# Nanobody substitutions at the surface of an AraC effector-binding domain

The surface this nanobody covers combines a helix face, aromatic side chains from neighboring strands, and loops carrying several acidic residues. It belongs to an AraC effector-binding domain-containing protein from Bacillaceae. All structures and outcomes here are computed rather than measured, and real binding may differ.

Target sequence: MKTRFETIEEFWVTGYKYVGSTAEIPQIWDKLNATLTTENISVETFYGVCVDFDREGKLHYIAGIQDLAEGSDREKVKIEAGRYIVATVEGGIPGIKPTFQALHERSDIQFRFSPNFEKYIYPVGATEDVIEVWMPIE

Starting nanobody: QVQLVESGGGLVQAGGSLRLSCAASRSDYKFLYVGWYRQAPGKQRELVADIYINGNTNYADSVKGRFTIARDNAKNTAYLQMNSLKPEDTAVYYCNARITDSPPSRLWGQGTQVTVSS

Co-folded model of the target and the binder:
């Protein structure tokens, strides 16, 4: 598993919020996709943000992009400035969960309580997509 | 799952025209981006033309003025109109698209041969 450390400034992701189990996350991407097609929005990078777990144990997740205008059914989340461990996902979307699990098993890392995220990068001219997992660290 | 279906390749004499088509195998997938790439024997794959959902297009210098990329949203299809073909346009042409999968995903077609005889 290829990893690196990054220190970044804060930024914002705007998109559509899902609350529930991880099994139904794909449905929220349909909503973002509809917006992209209806509004003719072209971007190279998409974000899946694991915001938090609520007191009922449900995941709060946002599928979004950086430069989407706010609206009544859209949510905005801050990605905090600081240090992150970044892992390149292998095996496509099915590789995301194992990648998070492998990072959590690292004994040399102290995780920070802050949103983590998936970064989907679709470079023009590339032969393959890039999926990264970003976890905040101390 | 969903695949890209390319058509329209073949053999043509120099100065002729061909129209390549690229469609998703399932109609519920929309194109966010479509690009045509080509690869001649012994060369690296190169971008020929692309079109973004916002209407922006790009063309390789070697095809400007001869090739036109377009998309038909009603048919969920992208086209590459290739005019004034030259022997150096001979290559396998590949469609590359970003589609509205969940999350959006990239697909490559299997390629279609274009051969331009002198």
């Amino acid at each position: 598993m290829k990893t690196r450390f990054e220190t970044i400034e804060e930024f914002w992701v705007t998109g559509y919020k899902y609350v529930g189990s991880t099994a139904e996350i794909p449905q929220i991407w349909d909503k973002l996709n509809a917006t992209l097609t209806t509004e003719n929005i072209s971007v190279e990078t998409f974000y899946g943000v694991c915001v938090d777990f609520d007191r009922e144990g449900k995941l709060h997740y946002i599928a979004g992009i950086q430069d989407l205008a706010e609206g009544s059914d859209r949510e905005k989340v801050k990605i905090e400035a600081g240090r992150y461990i970044v892992a390149t996902v292998e095996g496509g979307i099915p590789g995301i969960k194992p990648t998070f699990q492998a990072l959590h098993e690292r004994s040399d890392i102290q995780f920070r309580f802050s949103p983590n995220f998936e970064k989907y990068i679709y470079p023009v001219g590339a032969t393959e997509d890039v999926i990264e997992v970003w976890m905040p660290i101390e | 799952q969903v695949q890209l279906v390319e058509s329209g390749g073949g053999l043509v004499q120099a100065g002729g025209s061909l129209r390549l088509s690229c469609a998703a195998s399932r109609s519920d997938y929309k194109f966010l981006y479509v690009g045509w790439y080509r690869q001649a024997p012994g060369k690296q794959r190169e971008l020929v033309a692309d079109i973004y959902i916002n209407g922006n297009t790009n063309y390789a210098d070697s095809v400007k003025g001869r090739f036109t990329i377009a998309r038909d949203n009603a048919k969920n299809t992208a086209y590459l109109q290739m005019n004034s073909l030259k022997p150096e346009d001979t290559a396998v042409y590949y469609c590359n698209a970003r589609i509205t999968d969940s999350p959006p995903s990239r697909l490559w077609g299997q390629g279609t041969q274009v051969t331009v005889s002198s």

Residues are numbered sequentially along each chain, without an antibody numbering scheme. Each variant is made from the baseline, the best design so far, and compared with it.

1. How is binding affected by S102->Y in the binder's CDR3? It is predicted to suffer greatly, so the baseline stays. Serine rests against target P26 and hydrogen-bonds to target D30, whereas the tyrosine variant has no reliable placement. The large ring probably cannot fit where a small polar group sat.

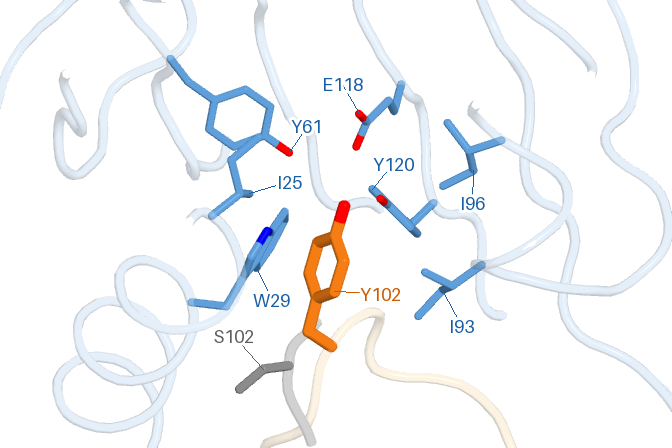
S102->Y laid onto the earlier pose, with the old side chain gray, the new one orange, and target residues including W29, I93 and Y120 blue. Dashes in these pictures mark polar contacts in a single prediction; the discussion ignores those that don't recur across predictions.

2. Does Y33->R in CDR1 make the binder–target association less stable? No, the modelled association becomes more stable, and R33 joins the baseline. Tyrosine lay against target V124, while arginine contacts target Y122 and hydrogen-bonds to its backbone. Binder framework residues Y37 and L47 gain contacts with the same loop, though binder R98 loses its bond to Y122. A long, positive hydrogen-bond donor seems to suit this acidic region.

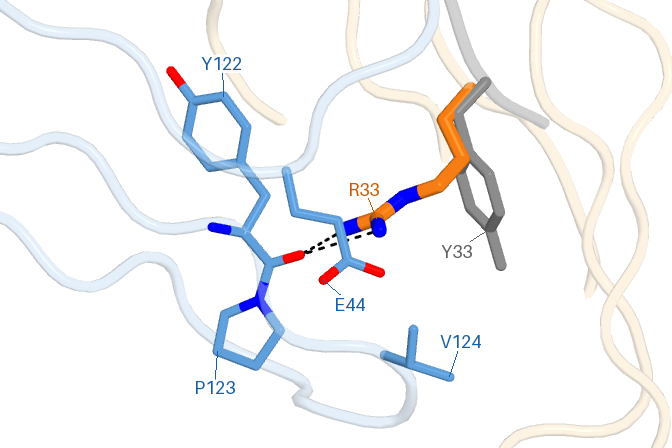
Y33->R beside target E44, Y122, P123 and V124.

3. What happens to binding with P103->A in CDR3? Predicted binding gets much weaker, and proline is kept. Its ring nestles among target W29, I93 and Y120, and with alanine the binding arrangement becomes uncertain. Alanine presumably fills less of this hydrophobic patch and leaves the loop more flexible.

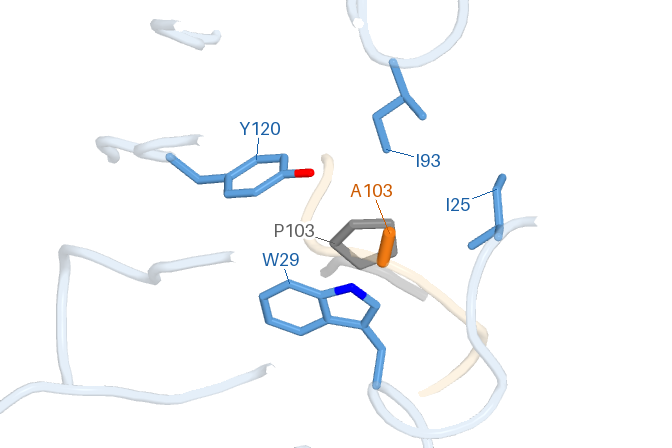
P103->A among target I25, W29, I93 and Y120.

4. How does binding respond to L32->A/Y52->S, in CDR1 and CDR2? Very poorly in the prediction, so neither is retained. Binder L32 touches target L36, while binder Y52 lies against target S42 and E44 and hydrogen-bonds to the latter. The variant cannot be positioned with confidence. Lost packing from two smaller side chains is a likely cause, but their effects cannot be separated.

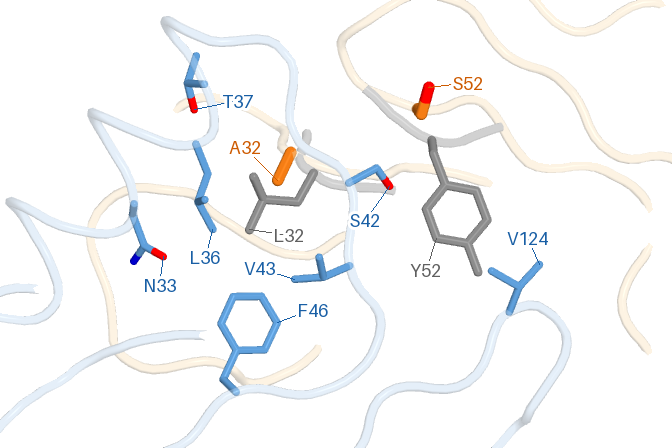
L32->A/Y52->S with target residues including L36, S42, F46 and V124.

5. Does L32->M destabilize the association? Yes, the computed association is far less stable, and leucine remains. In place of leucine's contact with target L36, there is no dependable interface to inspect. Since methionine is also hydrophobic, leucine's branched shape may be what matters against this helix.

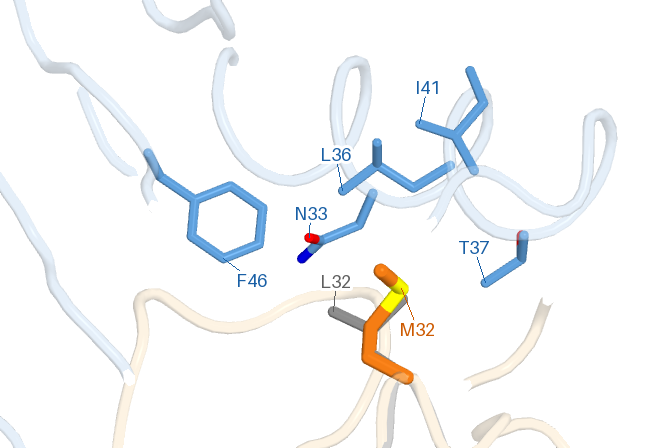
L32->M laid onto the earlier pose, near target L36, T37, I41 and F46.

6. What happens if CDR3 carries T100->N? Binding is expected to weaken, leaving the baseline unchanged. Threonine leans on target N33 and bonds to it through its own backbone. Asparagine instead hydrogen-bonds to target T37, and binder D101 ends up near the similarly negative target D30. The new bond apparently cannot offset the lost contacts and added repulsion.

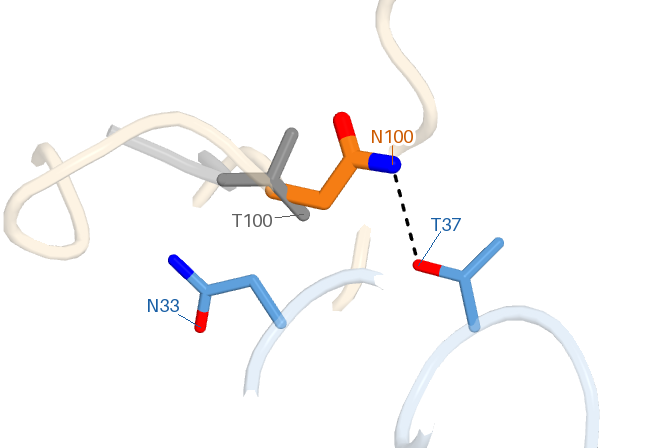
T100->N beside target N33 and T37.

7. How is binding affected by D101->Y in CDR3? Negatively, according to the prediction, so aspartate stays. Both residues bond to target N33 through their backbone, and binder P104 gains a contact there. However, hydrogen bonds from binder N54, T100 and S102 to target S42, N33 and D30, respectively, disappear. The cost therefore looks indirect.

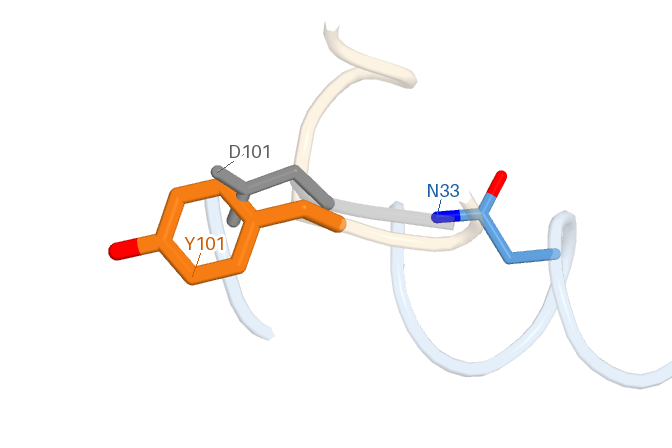
D101->Y beside target N33.

8. Does P104->L in CDR3 make the association less stable? Yes, predicted stability falls sharply, and the substitution is dropped. Proline sits against target W29 and F46, with its backbone bonded to target Y122. The leucine variant finds no convincing placement, suggesting that hydrophobicity cannot replace proline's compact ring and constrained backbone.

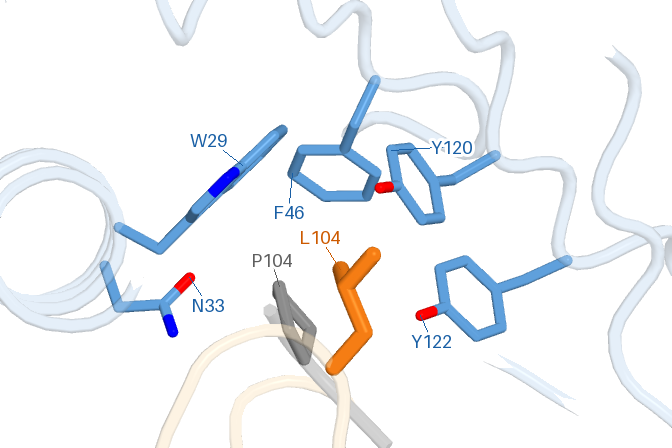
P104->L among target W29, N33, F46, Y120 and Y122.

9. What happens to binding with N54->G/S102->N, in CDR2 and CDR3? It improves in the prediction, and both enter the baseline. Glycine gives up the side-chain contacts with target S42 but keeps the backbone bond, and binder N56 gains a bond to S42. Binder N102 still touches target P26, now reaches W29, and bonds to both the side chain and backbone of D30. Target Y122 gains bonds to binder N96 and R106 while losing one to P104. Either substitution, or both, could account for the benefit.

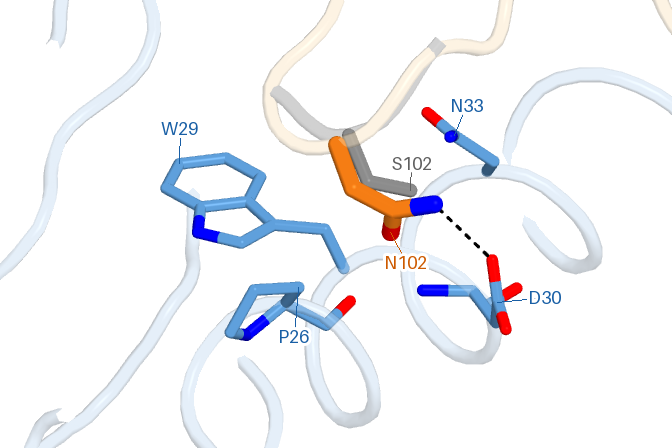
S102->N beside target P26, W29, D30 and N33.

10. How does Y52->W/I53->V in CDR2 affect binding? Modelled binding is much worse, so the baseline holds. Valine preserves isoleucine's contacts with target T37 and N40. Tryptophan adds contact with target V124 but lacks tyrosine's bond to E44, and binder G54 and N56 lose their bonds to target S42. The larger ring may displace CDR2, although valine could contribute too.

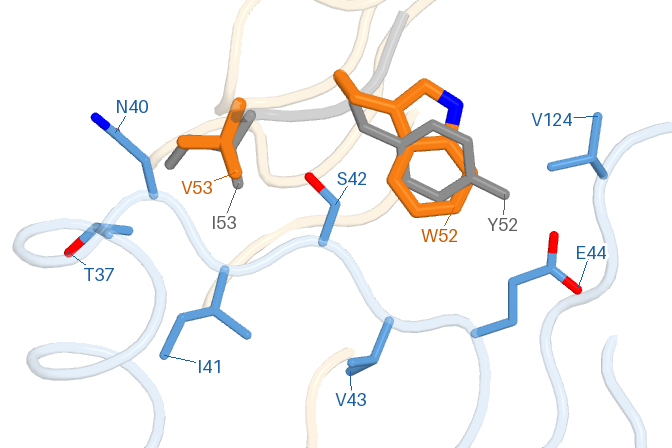
Y52->W/I53->V with target residues including T37, N40, S42, E44 and V124.

11. Is the association less stable with Y52->F? No, computed stability is about the same, and the baseline keeps tyrosine. Phenylalanine still lies against target S42 and E44 but cannot hydrogen-bond to E44, and binder R106 loses its backbone bond to target D129. The ring appears to matter more than its hydroxyl.

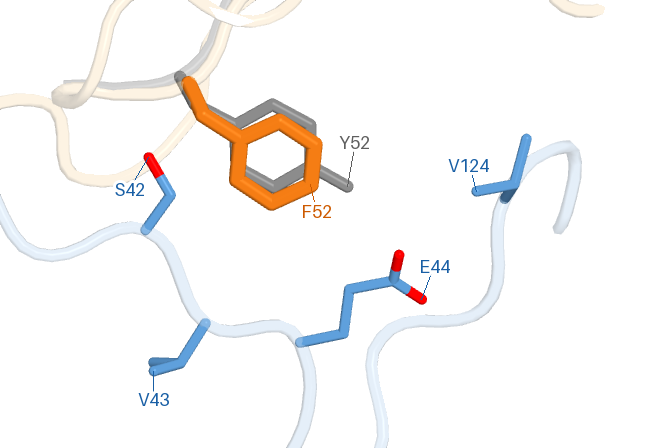
Y52->F beside target S42, V43, E44 and V124.

12. What happens if CDR3 takes R98->L? Predicted binding improves greatly, making this the new baseline. Leucine keeps arginine's packing against target F46 and Y122 while giving up a salt bridge to D129. Binder R33 now forms a salt bridge with target E44, and binder Y37 bonds to the backbone of target G125, though a few other contacts go. A nonpolar side chain plausibly suits these aromatic neighbors better than a charged one.

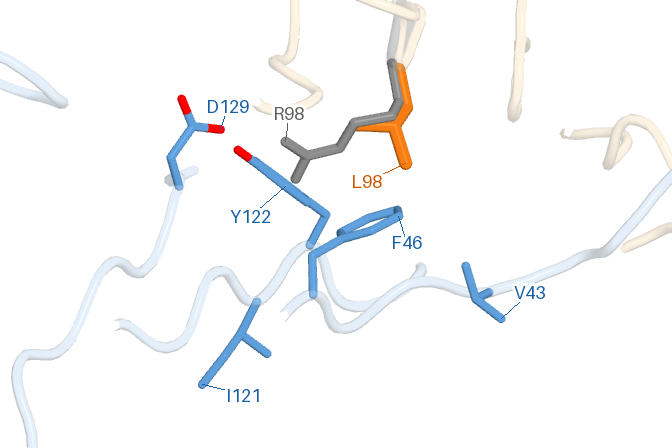
R98->L among target V43, F46, I121, Y122 and D129.

13. How is binding affected by P104->L/R106->H in CDR3? It is predicted to be far weaker, and neither is carried forward. Besides proline's aromatic contacts, this pair puts at risk R106's packing against target Y122 and T127, its bonds to the A126 and E128 backbones, and its salt bridge with D129. No trustworthy arrangement emerges. Histidine is shorter and mostly neutral, but P104->L is already damaging alone in an earlier baseline, so histidine's share is unknown.

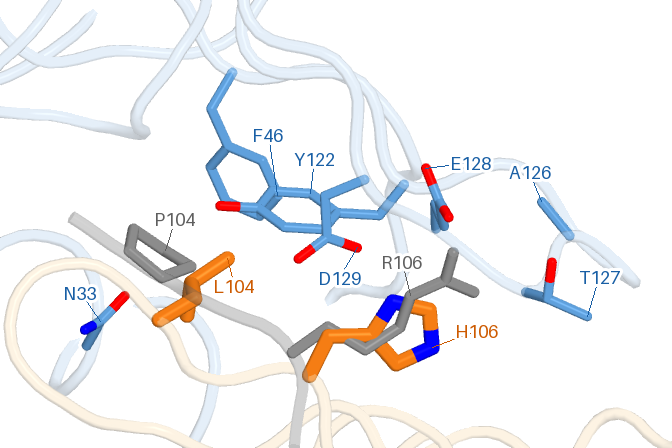
P104->L/R106->H with target residues including F46, Y122, T127 and D129.

14. Does I53->S/N102->G make the association less stable? Yes, modelled stability declines, so both are left behind. Serine hydrogen-bonds to target T37 but loses isoleucine's contact with N40. Glycine trades asparagine's contacts with target P26, Q27 and W29 for backbone bonds to D30 and N33. Binder R33 also loses its salt bridge, and binder D101 approaches target D30. Reduced packing and poorer charge pairing may outweigh the new bonds, with neither substitution singled out.

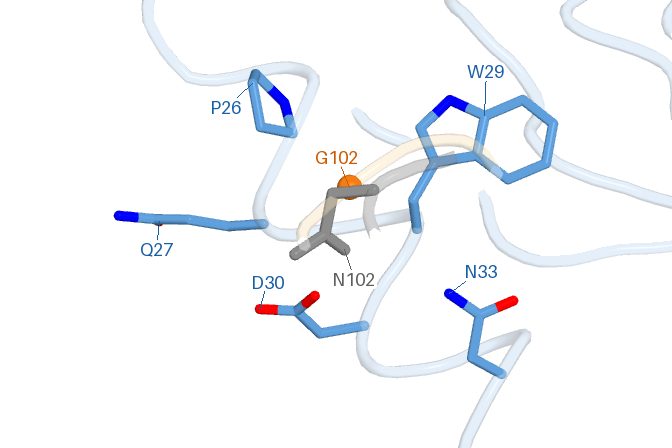
N102->G beside target P26, Q27, W29, D30 and N33.

15. What happens to binding with Y52->I/L98->A? It is expected to get much weaker, and the baseline stands. Binder Y52 contacts target S42, V124 and E44, and binder L98 meets target F46 and Y122, but the variant's position is uncertain. Removing the ring, shortening the leucine, or both may leave these surfaces poorly covered.

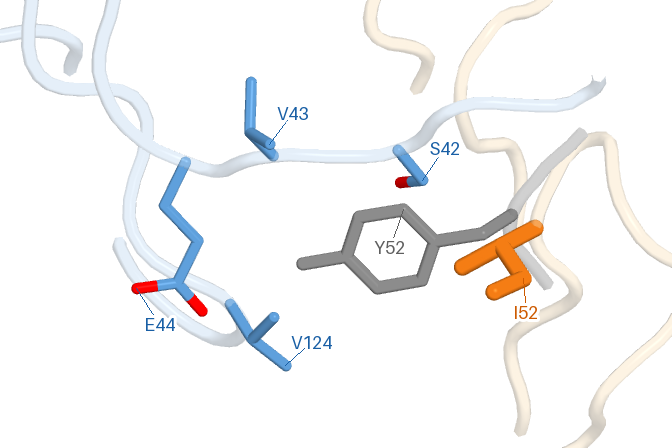
Y52->I beside target S42, V43, E44 and V124.

The best design overall is variant 12, which carries Y33->R/N54->G/R98->L/S102->N. It is predicted to bind far better than the starting nanobody, with a confidently modelled interface.

Final nanobody: QVQLVESGGGLVQAGGSLRLSCAASRSDYKFLRVGWYRQAPGKQRELVADIYIGGNTNYADSVKGRFTIARDNAKNTAYLQMNSLKPEDTAVYYCNALITDNPPSRLWGQGTQVTVSS

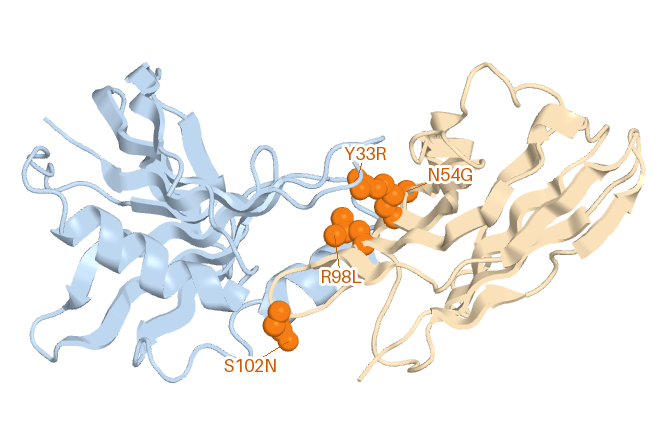
The whole final complex, with the target pale blue, the binder pale orange, and side chains that differ from the start as orange spheres.

For this target, the predictions favor a CDR3 that brings well-fitted nonpolar groups to the aromatic patch: prolines at binder positions 103 and 104 against target W29, F46, I93 and Y120, and leucine at 98 against target F46 and Y122. Along the target's helix face, they favor binder L32, T100 and D101, plus a modest polar side chain at 102. In CDR2, tyrosine or phenylalanine serves at 52, while the support for I53 and G54 comes only from paired substitutions.

Positive charge appears best placed toward the acidic loops, with binder R33 meeting target E44 and binder R106 meeting target D129, as framework Y37 holds the backbone of target G125 and A126. The predictions argue against replacing either proline, putting a bulky ring at 102, exchanging L32 even for methionine, or bringing binder D101 close to target D30.